# An antibody Fv against dynein light chain Tctex-type 1

The starting design was an antibody Fv set against dynein light chain Tctex-type 1 from Alveolata, with its heavy-chain loops lying along a charged helix and the loop that follows it.

Target sequence: MDDEGENEFVTEQVQEIAKHAINSTLTNVTYTREKVNQWCQQIIDSCLKELSKLDKPFKYCVTCIIMQKNGAPLHTAATAFWDTKTDGLCCMQVGNDTMDCIVTIYAMQI

Starting Fv: VH: DVQLQESGPSLVKPSQTLSLTCSVTGDSRRSGIWSWIRKFPGNRLEYMGYVLFSGSTKYNPSLKSRISITRDTSKNQYYLDLNSVTTEDTATYYCANGSLKYWGQGTLVTVSA VL: DIVLTQSPATLSVTPGNSVSLSCRASQSVDKYLHWYQQKSHESPRLLIKYATELLSGIPSRFSGSGSGTDFTLSINSVETEDFGMYFCQQDDPGPYTFGGGTKLEIK

Binder residues carry H: for the heavy chain or L: for the light chain, and target residues have no prefix. Numbering is sequential along each chain, with no antibody scheme applied. Every structure and binding outcome here was computed, and none was measured.

Along the helix, H:Leu52 lay against Asp45, while H:Ile33 and H:Tyr50 rested on Lys49. Lys53 formed a salt bridge with L:Asp91 and touched H:Ser99. Just beyond the helix, Asp55 made hydrogen bonds with H:Asn97 and H:Ser99 and met H:Lys101. Farther out, H:Arg29 leaned on Ile110 and L:Ser56 hydrogen-bonded to Glu6.

Each candidate was built on, and compared with, the best design so far, called the baseline.

## The rim and the CDR-H3 loop

The first candidate, H:p.Lys58Phe/L:p.Lys31Arg, changed lysines in CDR-H2 and CDR-L1 that had no steady contact with the target. Predicted binding was essentially unchanged, and the baseline stayed. Neither new side chain found a lasting partner, which probably explains the indifference.

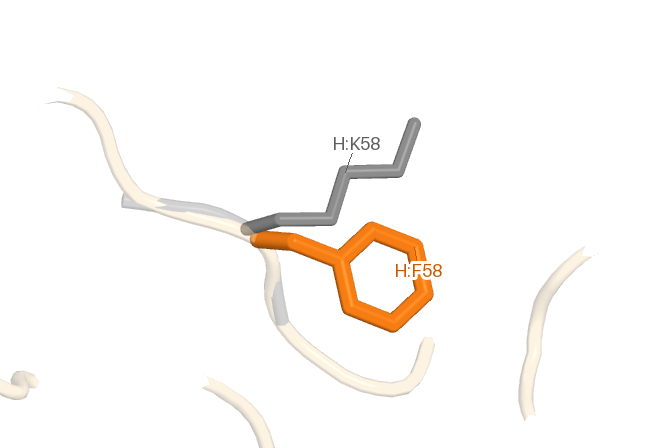
H:p.Lys58Phe, with the old binder laid onto the new pose, the old side chain gray, the new one orange, and no target residue (blue in other close-ups) near enough to draw. These views use one predicted model apiece and draw its polar contacts as dashes; the text goes by what most predictions agree on, which may be fewer bonds.

H:p.Ser99Gln/L:p.Ser56Tyr replaced the CDR-H3 serine that touched Lys53 and bonded to Asp55, along with the CDR-L2 serine that bonded to Glu6. This was predicted to diminish binding and was dropped. The model could not place the Fv with confidence. Larger side chains may have been unable to reproduce the serines' short-reach hydrogen bonds.

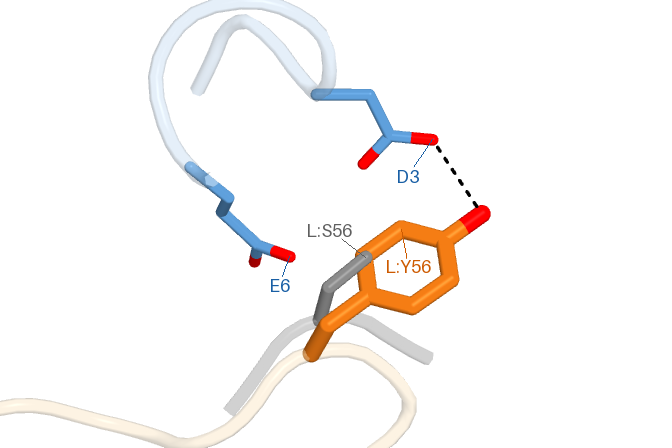
L:p.Ser56Tyr beside target Asp3 and Glu6.

In L:p.Tyr32Asn/L:p.Asp92Leu, the CDR-L1 tyrosine had no stable partner and the CDR-L3 aspartate only grazed His20. The modelled interface held level, leaving the baseline in place. L:Asn32 brushed Lys53, L:Leu92 made no steady contact, and the backbone of L:Asp91 gained a hydrogen bond to Lys53. These additions apparently counted for little.

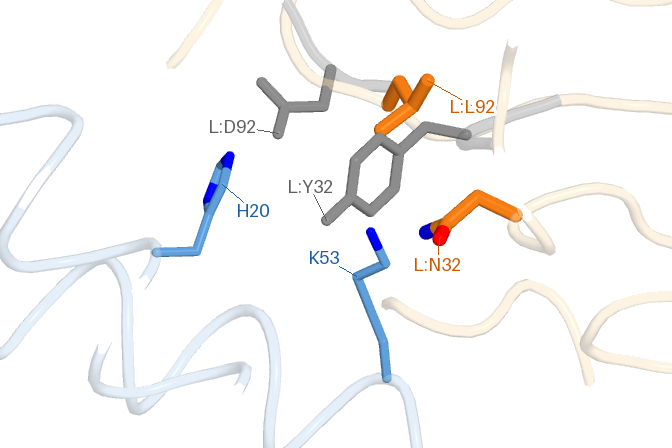
L:p.Tyr32Asn/L:p.Asp92Leu with target His20 and Lys53.

## Around Lys49 and Lys53

H:p.Ile33Ala/L:p.Asp92Tyr shortened the CDR-H1 residue resting on Lys49 and again replaced the aspartate at the edge of His20. The modelled interface improved, and this became the baseline. The pose shifted, with H:Ala33 still against Lys49 and L:Tyr32 now against His20. L:Tyr92 itself held no steady contact. Trimming the branched isoleucine may have let the Fv settle differently on the helix, though neither substitution was tested alone.

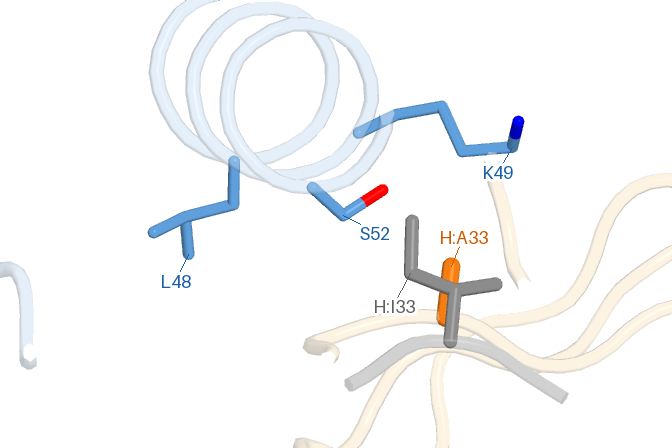
H:p.Ile33Ala with target Leu48, Lys49 and Ser52.

Next, L:p.Tyr32His/L:p.Tyr50Trp altered the ring on His20 and a CDR-L2 ring that skimmed Lys53 and Leu54. Predicted binding hardly moved, and neither substitution was kept. L:Trp50 settled against Leu54, but L:His32 let go of His20, and a hydrogen bond from L:Tyr96 to Lys49 disappeared. The gain and the losses plausibly cancelled.

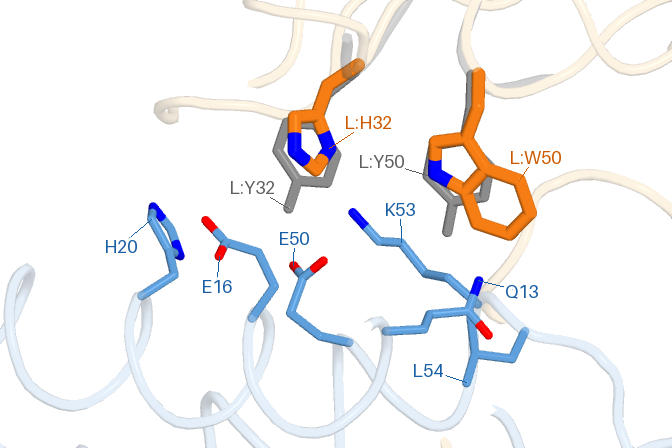
L:p.Tyr32His/L:p.Tyr50Trp among target Gln13, Glu16, His20, Glu50, Lys53 and Leu54.

H:p.Ser54Lys/H:p.Ser99His paired a CDR-H2 serine that had no lasting contact with the serine between Lys53 and Asp55. The modelled interface deteriorated sharply, so the baseline stood. No reliable pose emerged. Histidine may have fitted poorly at H:99, and the added positive charge may have been unwelcome near a lysine-rich surface.

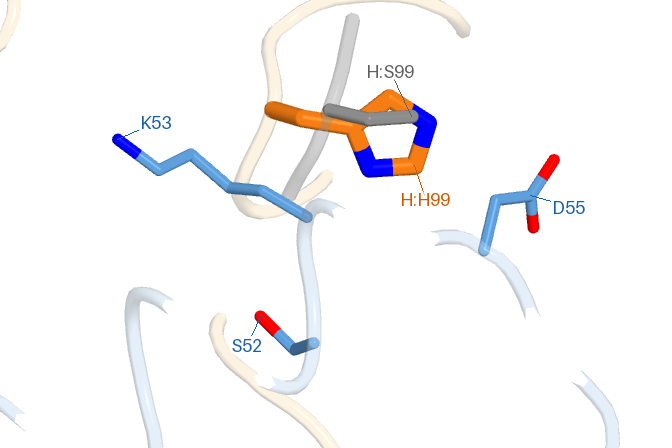
H:p.Ser99His beside target Ser52, Lys53 and Asp55.

L:p.Asp91Phe/L:p.Tyr96Arg changed the aspartate salt-bridged to Lys53 and the CDR-L3 tyrosine that lay against Lys49 and hydrogen-bonded to it. The pair was predicted to diminish binding greatly and was discarded. Its placement was too uncertain to read contacts from. Removing an acid and adding a base opposite these lysines probably spoiled the charge match.

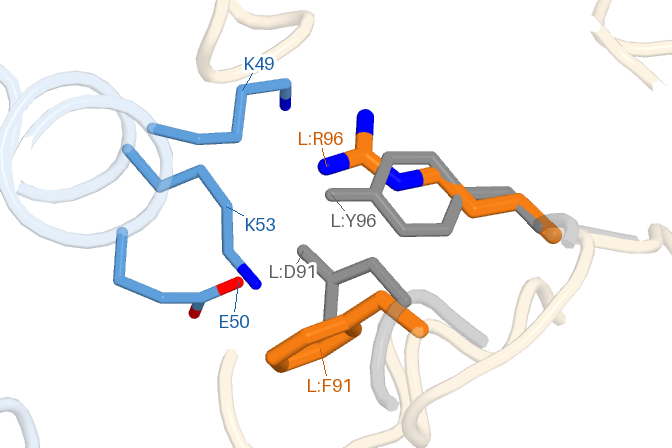
L:p.Asp91Phe/L:p.Tyr96Arg, laid onto the earlier design's pose, with target Lys49, Glu50 and Lys53.

## CDR-H2 and CDR-L3

H:p.Phe53Asp/L:p.Tyr92Asp exchanged aromatic residues that had no steady contact for aspartates, returning L:92 to its starting identity. This was predicted to boost binding and became the baseline. H:Asp53 had no lasting partner, and L:Asp92 just reached His20. Elsewhere, H:Arg29 lay against Ile110 and H:Arg30 gained hydrogen bonds to Asn7 and the Asp55 backbone, while L:Tyr96 lost its bond to Lys49. The substituted residues' own contacts did not explain the gain, which may have come indirectly through CDR-H1 or overall charge.

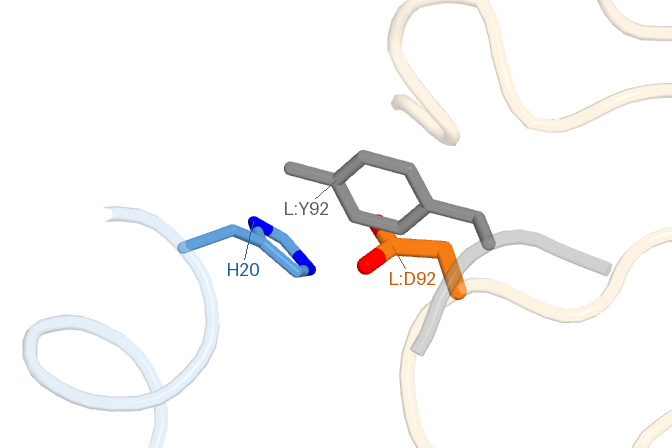
L:p.Tyr92Asp near target His20.

In H:p.Leu52Ile/L:p.Tyr32Phe, the leucine had spanned Asp45, Leu48 and Lys49, and the tyrosine had rested on His20. The modelled interface deteriorated severely, and both substitutions were set aside. The model found no convincing arrangement. Isoleucine branches closer to the backbone than leucine and may have matched the helix poorly, though the lost tyrosine hydroxyl could also have mattered.

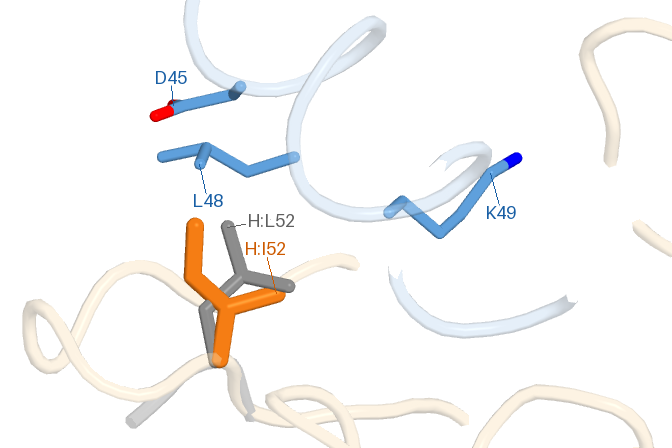
H:p.Leu52Ile with target Asp45, Leu48 and Lys49.

L:p.Asp91Gln/L:p.Tyr96Gln put neutral amides in place of the salt-bridge partner of Lys53 and a tyrosine now only brushing Lys49. Predicted binding fell steeply, and the baseline remained. The pose could not be trusted. No positive charge had been added this time, which pointed toward the missing L:91 carboxylate without isolating it.

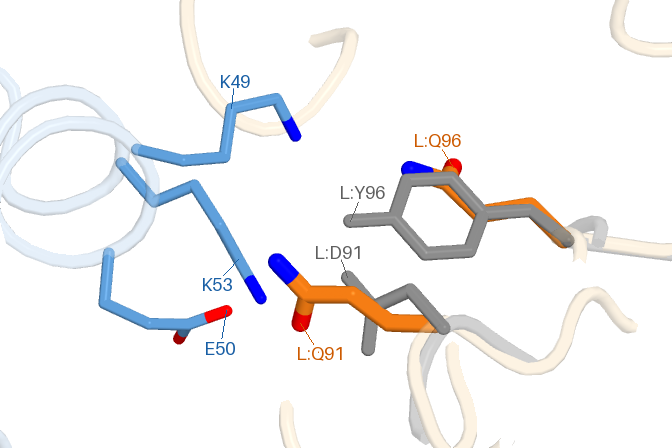
L:p.Asp91Gln/L:p.Tyr96Gln, laid onto the earlier design's pose, with target Lys49, Glu50 and Lys53.

H:p.Ser99Gly/L:p.Tyr96Lys removed the side chain serving Lys53 and Asp55 and changed the same tyrosine near Lys49. This candidate was predicted to diminish binding markedly and went no further. It had no dependable pose. Glycine offers no hydroxyl to Asp55, and a lysine facing Lys49 could have added repulsion.

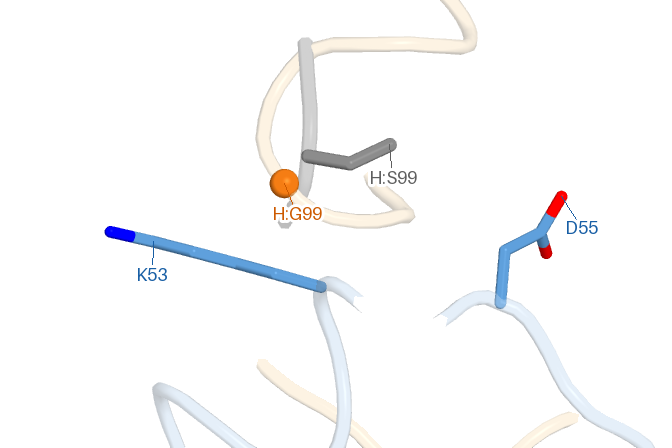
H:p.Ser99Gly beside target Lys53 and Asp55.

H:p.Leu52Ile/L:p.Tyr50Phe revisited the leucine across Asp45, Leu48 and Lys49, this time with the light-chain tyrosine that now lay on Lys53. The modelled interface deteriorated badly, so the baseline was retained. The Fv again could not be positioned with confidence. Isoleucine was the shared suspect, although both candidates containing it had also lost a tyrosine hydroxyl.

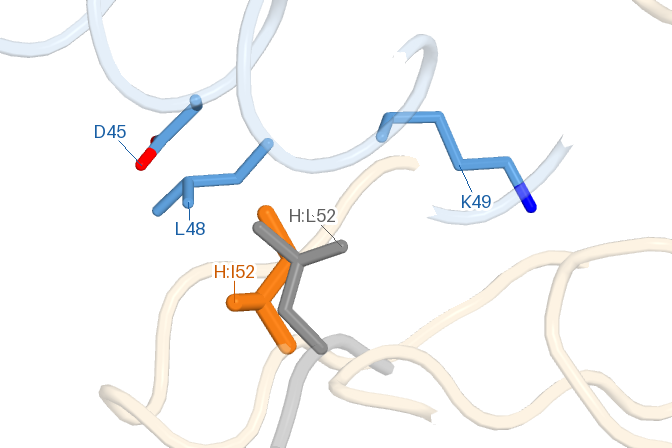
H:p.Leu52Ile in this pairing, with target Asp45, Leu48 and Lys49.

## The helix face and Asp55

H:p.Tyr50Trp/H:p.Gly98Ala enlarged the ring on Lys49 and added a methyl group where a CDR-H3 glycine had lightly touched Lys49, Ser52 and Lys53. The modelled interface improved, and both substitutions entered the baseline. H:Trp50 reached Asp45 as well as Lys49, and H:Ala98 sat firmly against the residues the glycine had skimmed. L:Pro93 also came to rest on His20 and Ser24. Fuller packing along the helix was the likely benefit, since lysine's hydrocarbon stem suits nonpolar neighbors.

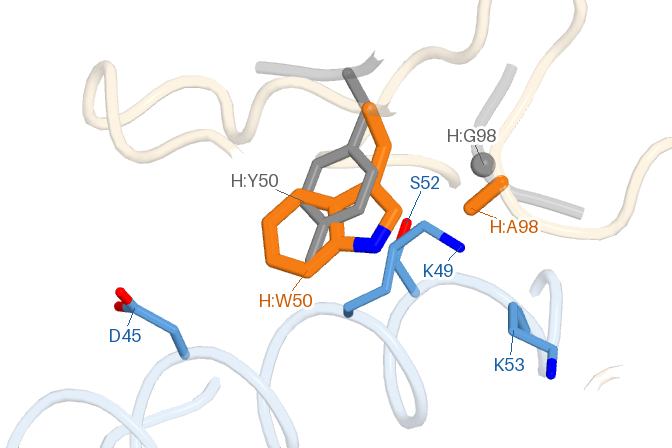
H:p.Tyr50Trp/H:p.Gly98Ala with target Asp45, Lys49, Ser52 and Lys53.

H:p.Trp50Tyr/L:p.Tyr96Asp reversed the tryptophan lying on Asp45 and Lys49 and replaced the tyrosine that now hydrogen-bonded to Lys49 and Glu50. The combination was predicted to boost binding and was carried forward. H:Tyr50 kept Lys49, L:Asp96 had no steady contact, and H:Arg29 gained a hydrogen bond to the Ile110 backbone. H:Leu52 left Leu48, L:Pro93 left His20, and a salt bridge between L:Lys31 and Glu16 was lost. These contacts did not readily account for the result. Longer-range attraction to the target's lysines would fit the contrast with arginine, lysine and glutamine at L:96, but remained an inference.

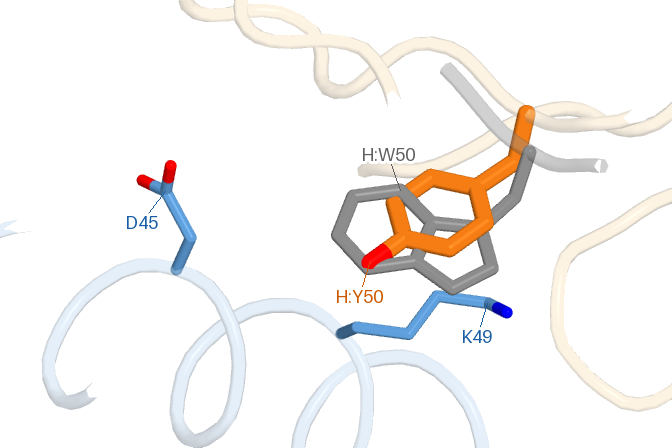
H:p.Trp50Tyr beside target Asp45 and Lys49.

With H:p.Leu52Phe/H:p.Ser99Gly, the changes fell on the leucine against Asp45 and Lys49 and the serine at Lys53 and Asp55. The modelled interface deteriorated sharply, and the baseline held. H:Phe52 lay on Leu48 and Lys49, while H:Gly99 only grazed Lys53 and had no bond to Asp55. H:Tyr102 took up contact with Asp55, including a hydrogen bond, and L:Lys31 regained Glu16. However, H:Ala33 left Lys49, and hydrogen bonds from H:Ser56 to Asp45 and from the H:Gly32 backbone to Ser52 vanished. The bulkier ring, the missing hydroxyl or both may have unseated the heavy chain.

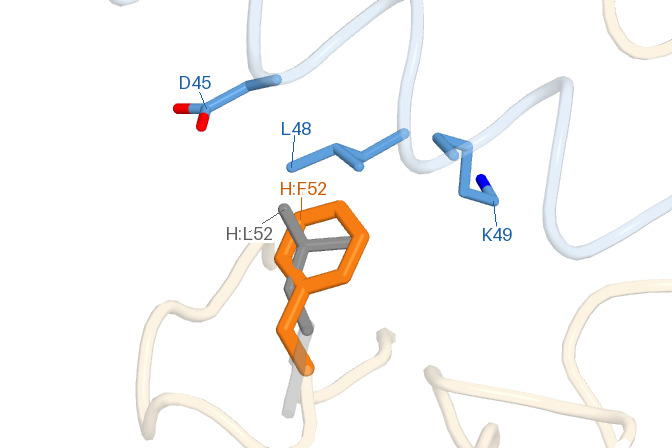
H:p.Leu52Phe with target Asp45, Leu48 and Lys49.

H:p.Asn97Asp/L:p.Leu55Ala changed the CDR-H3 asparagine bonded to Asp55 and a CDR-L2 leucine with no stable contact. It was predicted to diminish binding and was not adopted. H:Asp97 brought its negative charge close to Asp55, while L:Ala55 found no steady partner. The hydrogen bonds from H:Ser99 to Asp55 and from H:Arg29 to the Ile110 backbone were also lost. Repulsion between carboxylates was the likeliest cause.

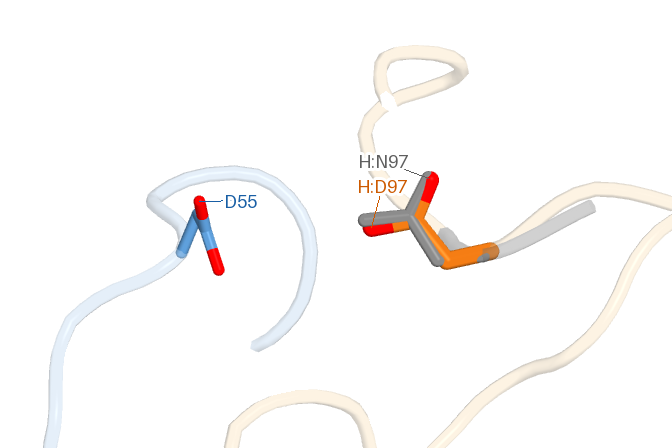
H:p.Asn97Asp next to target Asp55.

## What this surface asked of a binder

The best design overall carried H:p.Ile33Ala/H:p.Phe53Asp/H:p.Gly98Ala/L:p.Tyr96Asp. It was predicted to bind far better than the start, with moderate confidence in the modelled interface.

Final Fv: VH: DVQLQESGPSLVKPSQTLSLTCSVTGDSRRSGAWSWIRKFPGNRLEYMGYVLDSGSTKYNPSLKSRISITRDTSKNQYYLDLNSVTTEDTATYYCANASLKYWGQGTLVTVSA VL: DIVLTQSPATLSVTPGNSVSLSCRASQSVDKYLHWYQQKSHESPRLLIKYATELLSGIPSRFSGSGSGTDFTLSINSVETEDFGMYFCQQDDPGPDTFGGGTKLEIK

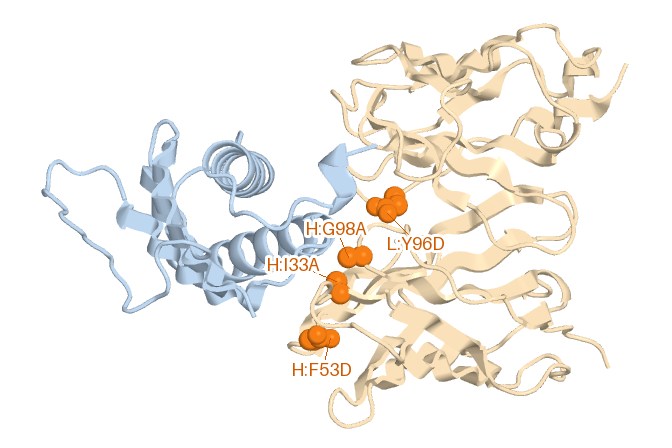
The whole final complex, with the target pale blue, the binder pale orange and side chains that differ from the start as orange spheres.

Because substitutions came in pairs, their individual contributions remained uncertain. Along the helix, the predictions favored compact packing: alanine at H:33 against Lys49, alanine at H:98 against Ser52 and Lys53, and leucine at H:52 against Asp45 and Lys49. An aromatic ring at H:50 covered Lys49, and tyrosine was enough. Hydrogen bonds from H:Ser56 to Asp45 and from the H:Gly32 backbone to Ser52 flanked this core.

At the charged sites, the predictions favored aspartate at L:91 for Lys53 and neutral hydrogen-bond donors, H:Asn97 and H:Ser99, for Asp55. At the edges, L:Asp92 bonded to His20, H:Arg29 held Ile110, and H:Arg30 reached Asn7 and the loop from Asp55 to Pro57. Aspartates at H:53 and L:96 accompanied predicted gains without steady contacts of their own.

The predictions argued against removing the acid at L:91, placing a positive charge at L:96 or putting a negative one at H:97. They also disfavored isoleucine or phenylalanine at H:52, and every replacement tried for H:Ser99, whether larger or smaller.